User: The target is a metallopeptidase family protein from Actinomycetota.

Target sequence: MVDVTPEEFEELVADALDEVPPDLLDLLDNVVFLVEDEAPADDPDLLGLYEGIPQTERDAGWGLANLPDTIRLFRGPLTRMCEDREDLREEVVITVVHEIAHHFGIDEQALHDLGWG

Starting binder: RIELERDNGVFAGHPKDRGISEEEIRRRIRIVLRAMIQLIIDAIKNTSNPRRRRRKLEILKKLLEYFEENSDDDDEEFIEAAYREYERLRN

Advisor: Every structure and outcome here is computationally predicted, with no experimental check.

User: The first step is I31F/Y66L. The binder's first helix places I31 against target D23 and L27, and its second places Y66 against target A110 and L114.

Advisor: This ranks far below the start, with no reliable placement of the binder. Phenylalanine may crowd its site, or leucine may cover too little, but the pair cannot separate these possibilities.

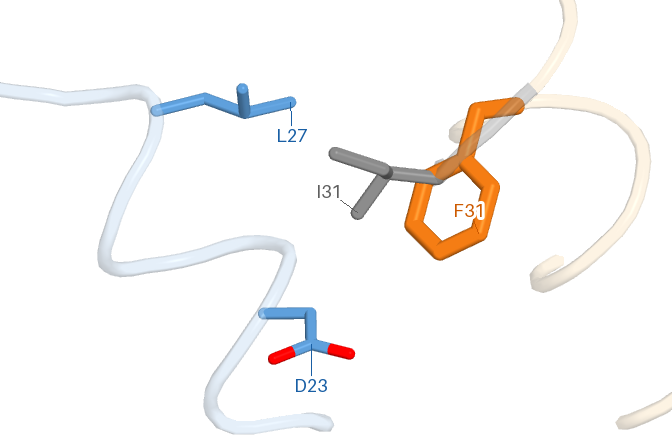
I31F beside target D23 and L27, with the old side chain gray, the new one orange and target residues blue. Dashes in these pictures mark polar contacts in a single prediction; only those that persist from model to model count as bonds in the text.

User: What about I25K? Binder I25, in the first helix, has no consistent target contact.

Advisor: It scores above the start and becomes the baseline. Lysine makes no lasting contact either, but the binder shifts and its Y66 reaches target I106. The benefit is probably indirect.

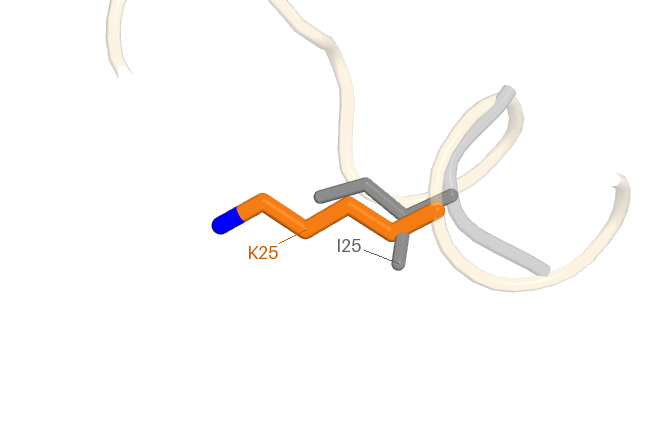
I25K, with no target residue close enough to draw.

User: Next is Y66K, replacing the ring that lies against target I106, A110 and L114.

Advisor: The design ranks much lower, and its binding mode becomes uncertain. A flexible, charged chain is probably a poor cover for this nonpolar patch.

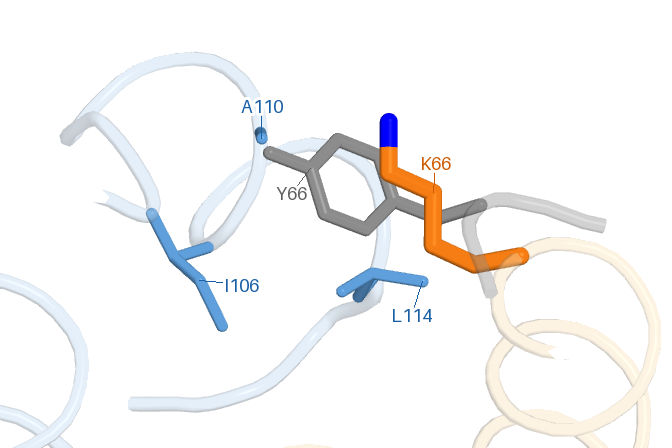
Y66K with target I106, A110 and L114.

User: And N8Y/Y66T? Binder N8 is a loop residue without a steady partner, while Y66 covers that same patch.

Advisor: The pair scores below the baseline. Y8 finds no partner and T66 only grazes target L114, although binder V32 meets target I106 as the pose moves. Threonine may be too short to replace the ring.

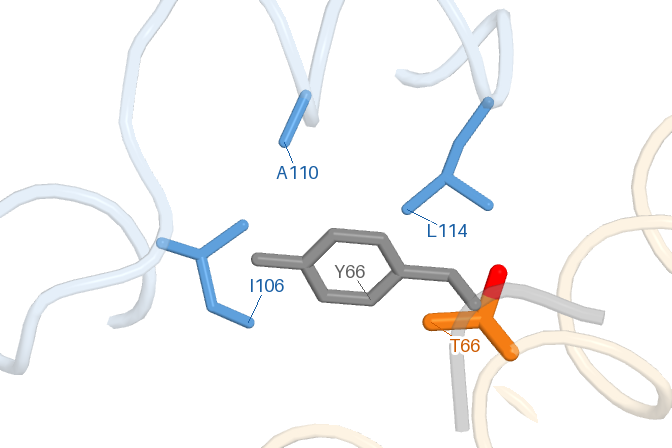
Y66T with target I106, A110 and L114.

User: How does L4Y/R18N fare? Binder L4, in the first strand, has no regular contact, and loop residue R18 brushes target Q55 and T56.

Advisor: It ranks about level. The pose changes, but neither new residue holds on to the target, suggesting that these positions contribute little in this arrangement.

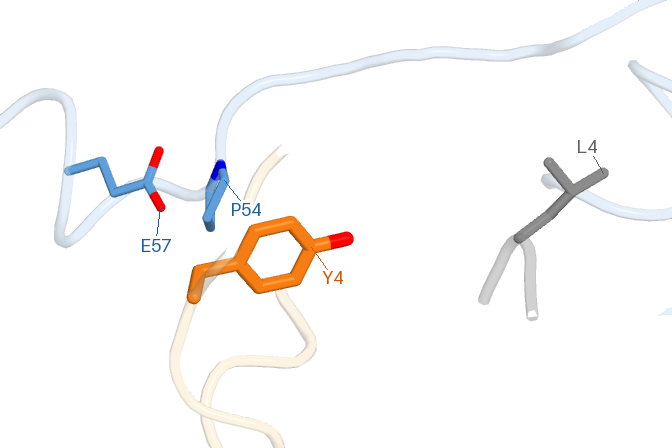
L4Y near target P54 and E57, with the old binder overlaid on the new pose.

User: What does Y66L do alone, at the contact with target I106, A110 and L114?

Advisor: It scores far below the baseline, with no dependable docking. Being hydrophobic is apparently insufficient here, and the ring's breadth or reach seems to matter. This edit could also account for the first step's result.

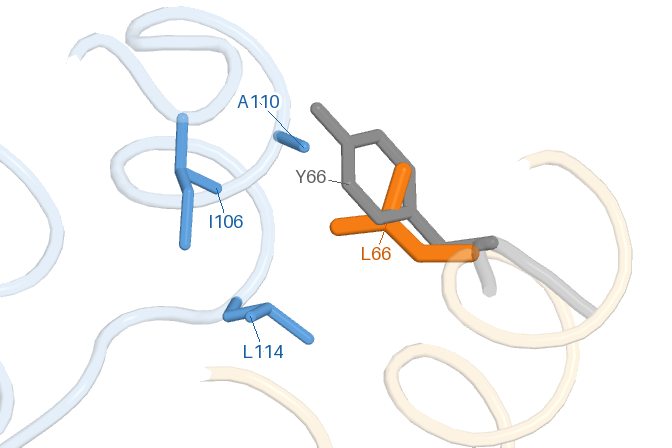
Y66L with target I106, A110 and L114.

User: Then comes A35S/Y66N. Binder A35, in the first helix, nestles against target P21 and L24, and Y66 spans I106, A110 and L114.

Advisor: This ranks lower. In a shifted pose, serine keeps alanine's partners, while asparagine retains only L114. Lost coverage is a plausible cause, though a hydroxyl among nonpolar neighbors could also cost something.

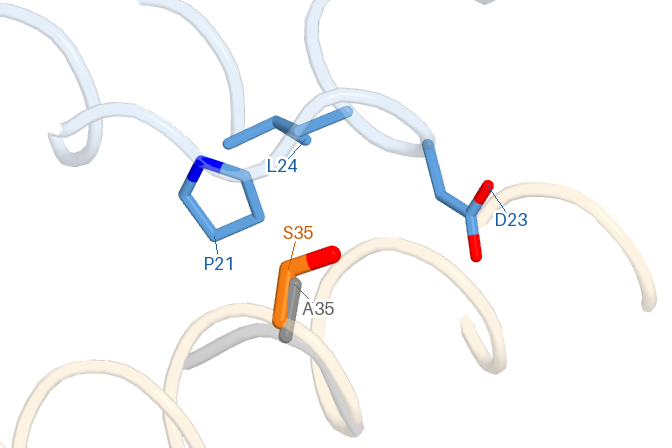
A35S with target P21, D23 and L24.

User: What about L63Y? Binder L63 rests on target W116 from the second helix.

Advisor: The variant ranks far lower, and no trustworthy pose emerges. The space beside the tryptophan may fit leucine but not a longer, rigid ring with a polar tip.

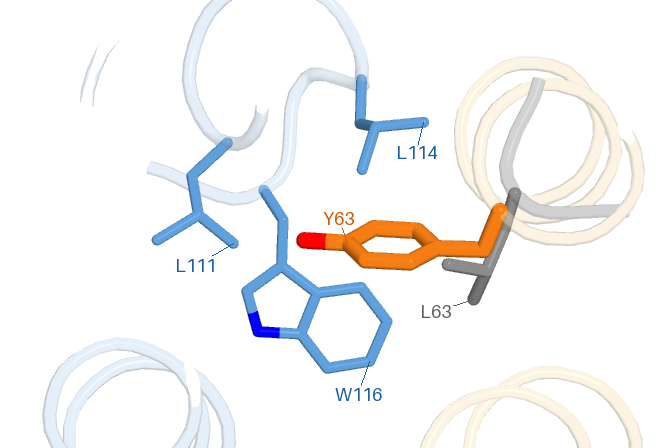
L63Y with target L111, L114 and W116, the variant overlaid on the earlier pose.

User: Next is P15Q/I40M. Binder P15 is in a loop with no stable contact, and I40, in the first helix, touches target W116.

Advisor: The score is essentially unchanged. Q15 stays free and methionine keeps W116, so another nonpolar chain seems acceptable there. The binder moves, separating its I59 from target W116 and its Y66 from target I106.

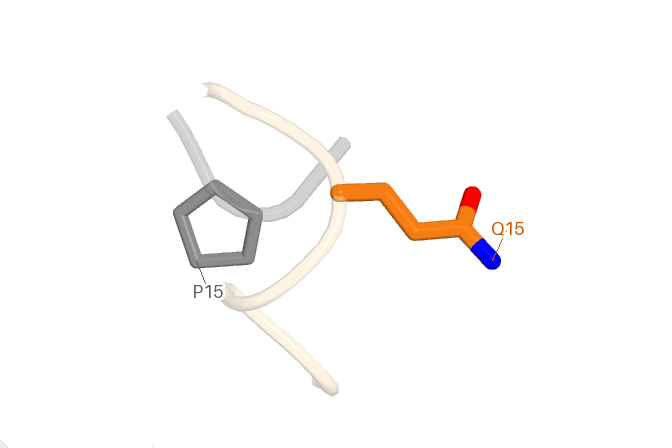
P15Q, with the old binder overlaid on the new pose and no target residue within drawing range.

User: And R28A? Binder R28, in the first helix, lies along target L27 and F104.

Advisor: That scores below the baseline. Alanine keeps L27 but misses F104, and in the altered pose binder V32 loses F104 too. Arginine's long hydrocarbon stem probably supplies useful packing.

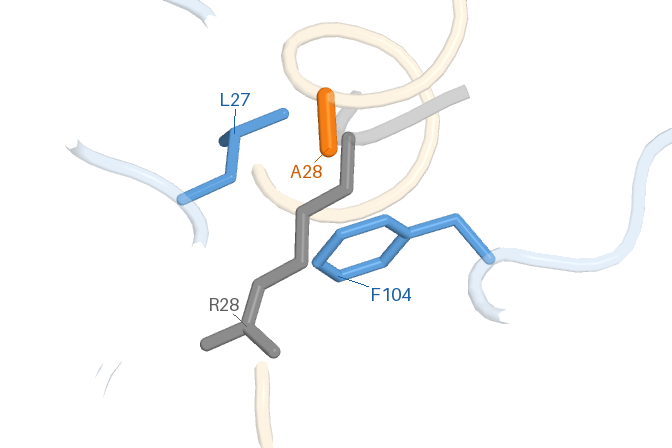
R28A with target L27 and F104.

User: What happens with I29M/Y66P? Binder I29, in the first helix, skims target F104, and Y66 meets I106, A110 and L114.

Advisor: It ranks lower, with the binder's position unresolved. Proline removes the ring and tends to disrupt helices, making it the likelier culprit, though methionine's share is unknown.

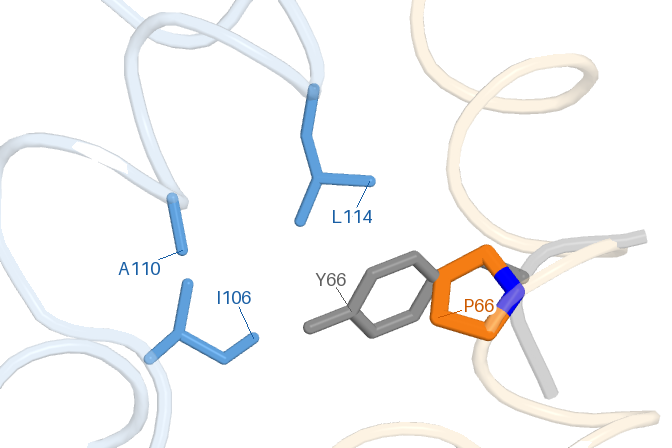
Y66P with target I106, A110 and L114.

User: Now F11Y/G13E, both in a binder loop. F11 lightly touches target I53, and G13 lightly touches G52.

Advisor: The ranking hardly moves. The binder repositions, with Y11 against target E51 and E13 unpartnered. Trading these peripheral contacts seems to matter little.

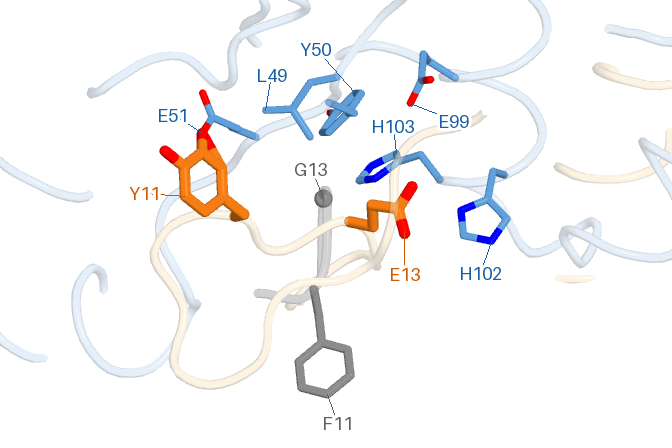
F11Y/G13E near target L49, Y50, E51, E99, H102 and H103, with the old binder overlaid on the new pose.

User: How about E3R/E5H? Binder E3 precedes the first strand and E5 lies within it, neither with a steady contact.

Advisor: It scores on a par with the baseline. The pose shifts, yet neither replacement engages the target, so removing these negative charges appears insufficient to attach the segment.

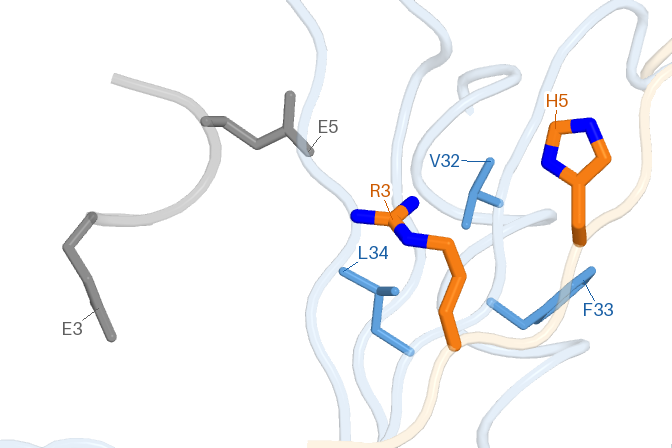
E3R/E5H near target V32, F33 and L34, with the old binder overlaid on the new pose.

User: And E3I/R6I? Like E3, binder strand residue R6 has no consistent partner.

Advisor: This ranks higher and is the new baseline. In a changed pose, I3 contacts target E10, A14, F33 and V35, and I6 contacts L25 and L28. Backbone hydrogen bonds link I3 to target F33, I6 to N30 and V31, and binder R1 to V35. Binder I2 and L4 also reach target L34 and L17, respectively.

The segment seems to pair with the target's strand. Isoleucine favors strands and buries well, which could explain this, but neither edit can be credited alone.

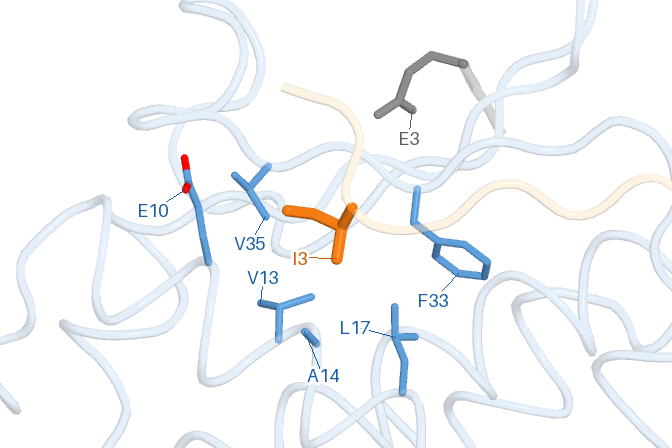
E3I with target E10, V13, A14, L17, F33 and V35, the old binder overlaid on the new pose.

User: Next is L39I/I40K, in the binder's first helix. L39 touches target P21, V93, V97 and W116, and I40 touches W116.

Advisor: The pair scores below the baseline. I39 loses V97, while K40 still meets W116. Binder V32 gains target I106, but binder N8, I59 and K62 lose target D29, G115 and L114, respectively. A charge beside the tryptophan may be unfavorable, given that methionine was tolerated, though I39 could contribute.

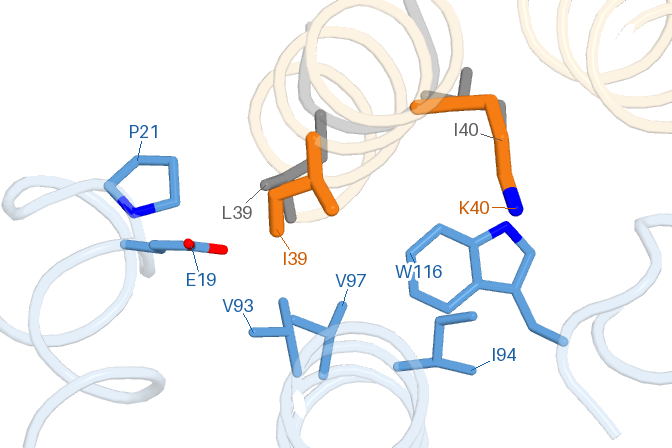
L39I/I40K with target E19, P21, V93, I94, V97 and W116.

User: What about E5Y/K62L? Binder E5 now lies against target V32, and K62, in the second helix, against target L114.

Advisor: It ranks lower. Y5 contacts target N30, V31 and V32 and hydrogen-bonds to N30, while L62 keeps L114. Binder N8 and I29 lose target D29 and I106, respectively. The contacts offer no clear explanation.

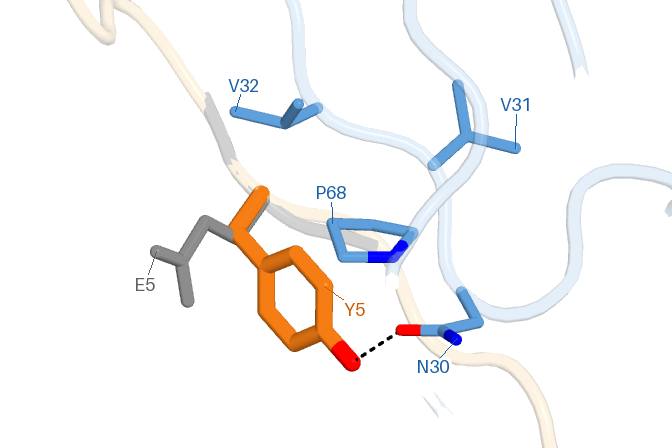
E5Y with target N30, V31, V32 and P68.

User: And A35L/K62I? Binder A35 sits against target P21 and L24, and K62 against L114.

Advisor: This scores far below the baseline, leaving no convincing pose. Leucine may overfill alanine's niche, and isoleucine may suit position 62 poorly. Their effects cannot be separated.

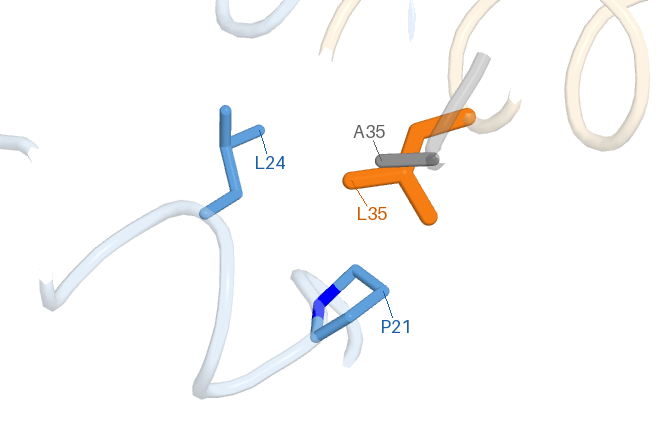
A35L with target P21 and L24.

User: Then L39I/A43L. Binder L39 contacts target P21, V93, V97 and W116, while A43, a helical turn further on, just reaches target E90.

Advisor: The design ranks much higher and becomes the baseline. L43 settles against target E90 and I94, I39 again gives up V97, and binder N8 loses target D29. Leucine plausibly fills space that alanine left open. Since L39I ranked lower when paired with I40K, the accompanying edit seems important, although L39I is never tried alone.

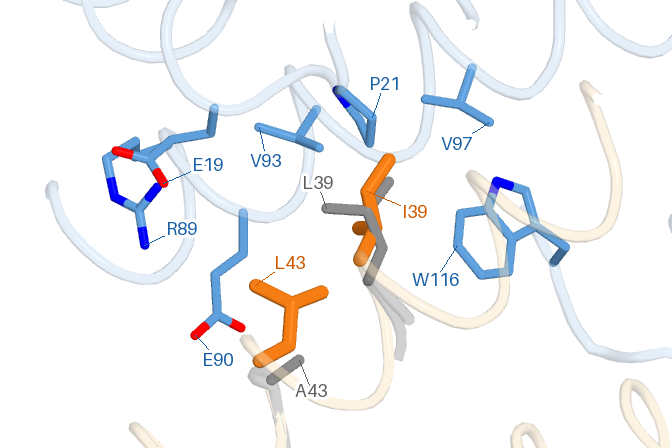
L39I/A43L with target E19, P21, R89, E90, V93, V97 and W116.

User: What does R18E do? This binder loop residue now lacks a steady contact.

Advisor: It ranks about even, so the baseline stays. Glutamate only brushes target Q55, probably too far out for the charge reversal to matter.

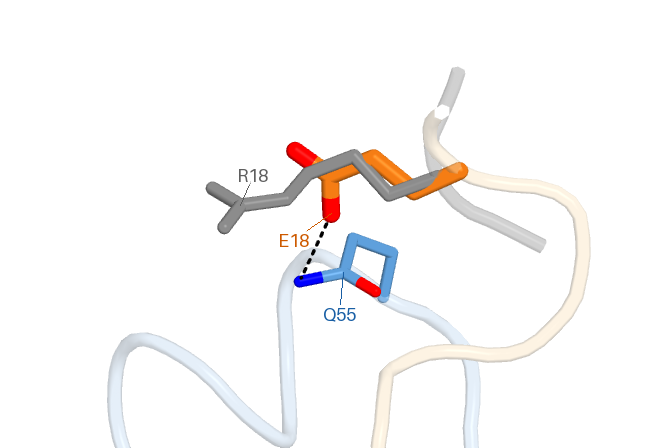
R18E with target Q55.

User: Which design is best overall, and what does this target want?

Advisor: The best carries E3I/R6I/I25K/L39I/A43L. It scores far above the start, with a confidently predicted interface.

Final binder: RIILEIDNGVFAGHPKDRGISEEEKRRRIRIVLRAMIQIIIDLIKNTSNPRRRRRKLEILKKLLEYFEENSDDDDEEFIEAAYREYERLRN

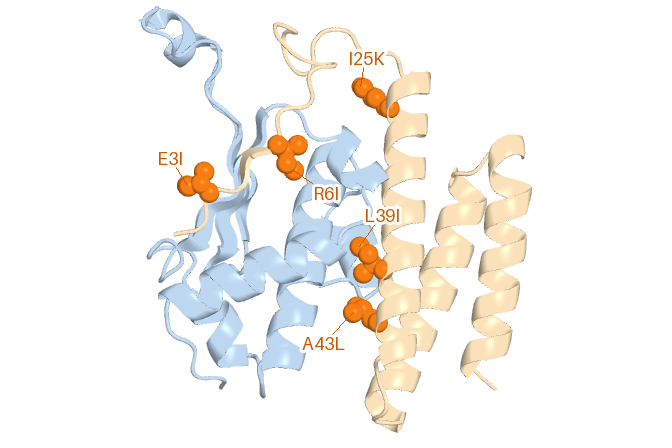
The final complex, with the target pale blue, the binder pale orange and side chains differing from the start as orange spheres.

The predictions favor a nonpolar helical face. Binder I31, V32 and A35 cover the target's P21 to L27 stretch, with R28 and V32 against F104, and I29 and L33 against I106. Binder M36, I39, I40, I59 and L63 surround target W116, and L43 extends the face to I94. Binder Y66 covers target A110 and L114, while R52 and K56 form salt bridges with target E83 and E90, respectively.

They also favor a strand with hydrophobic side chains. Binder L4 and I6 make backbone hydrogen bonds along target N30 to F33 and lie against L17, L25, L28 and F33, although I3's contacts do not persist in the final model.

The clearest things to avoid are losing the aromatic ring at binder position 66, putting tyrosine at 63 and shortening R28 to alanine. Paired edits suggest, less firmly, keeping 35 small, 40 nonpolar and 62 as lysine.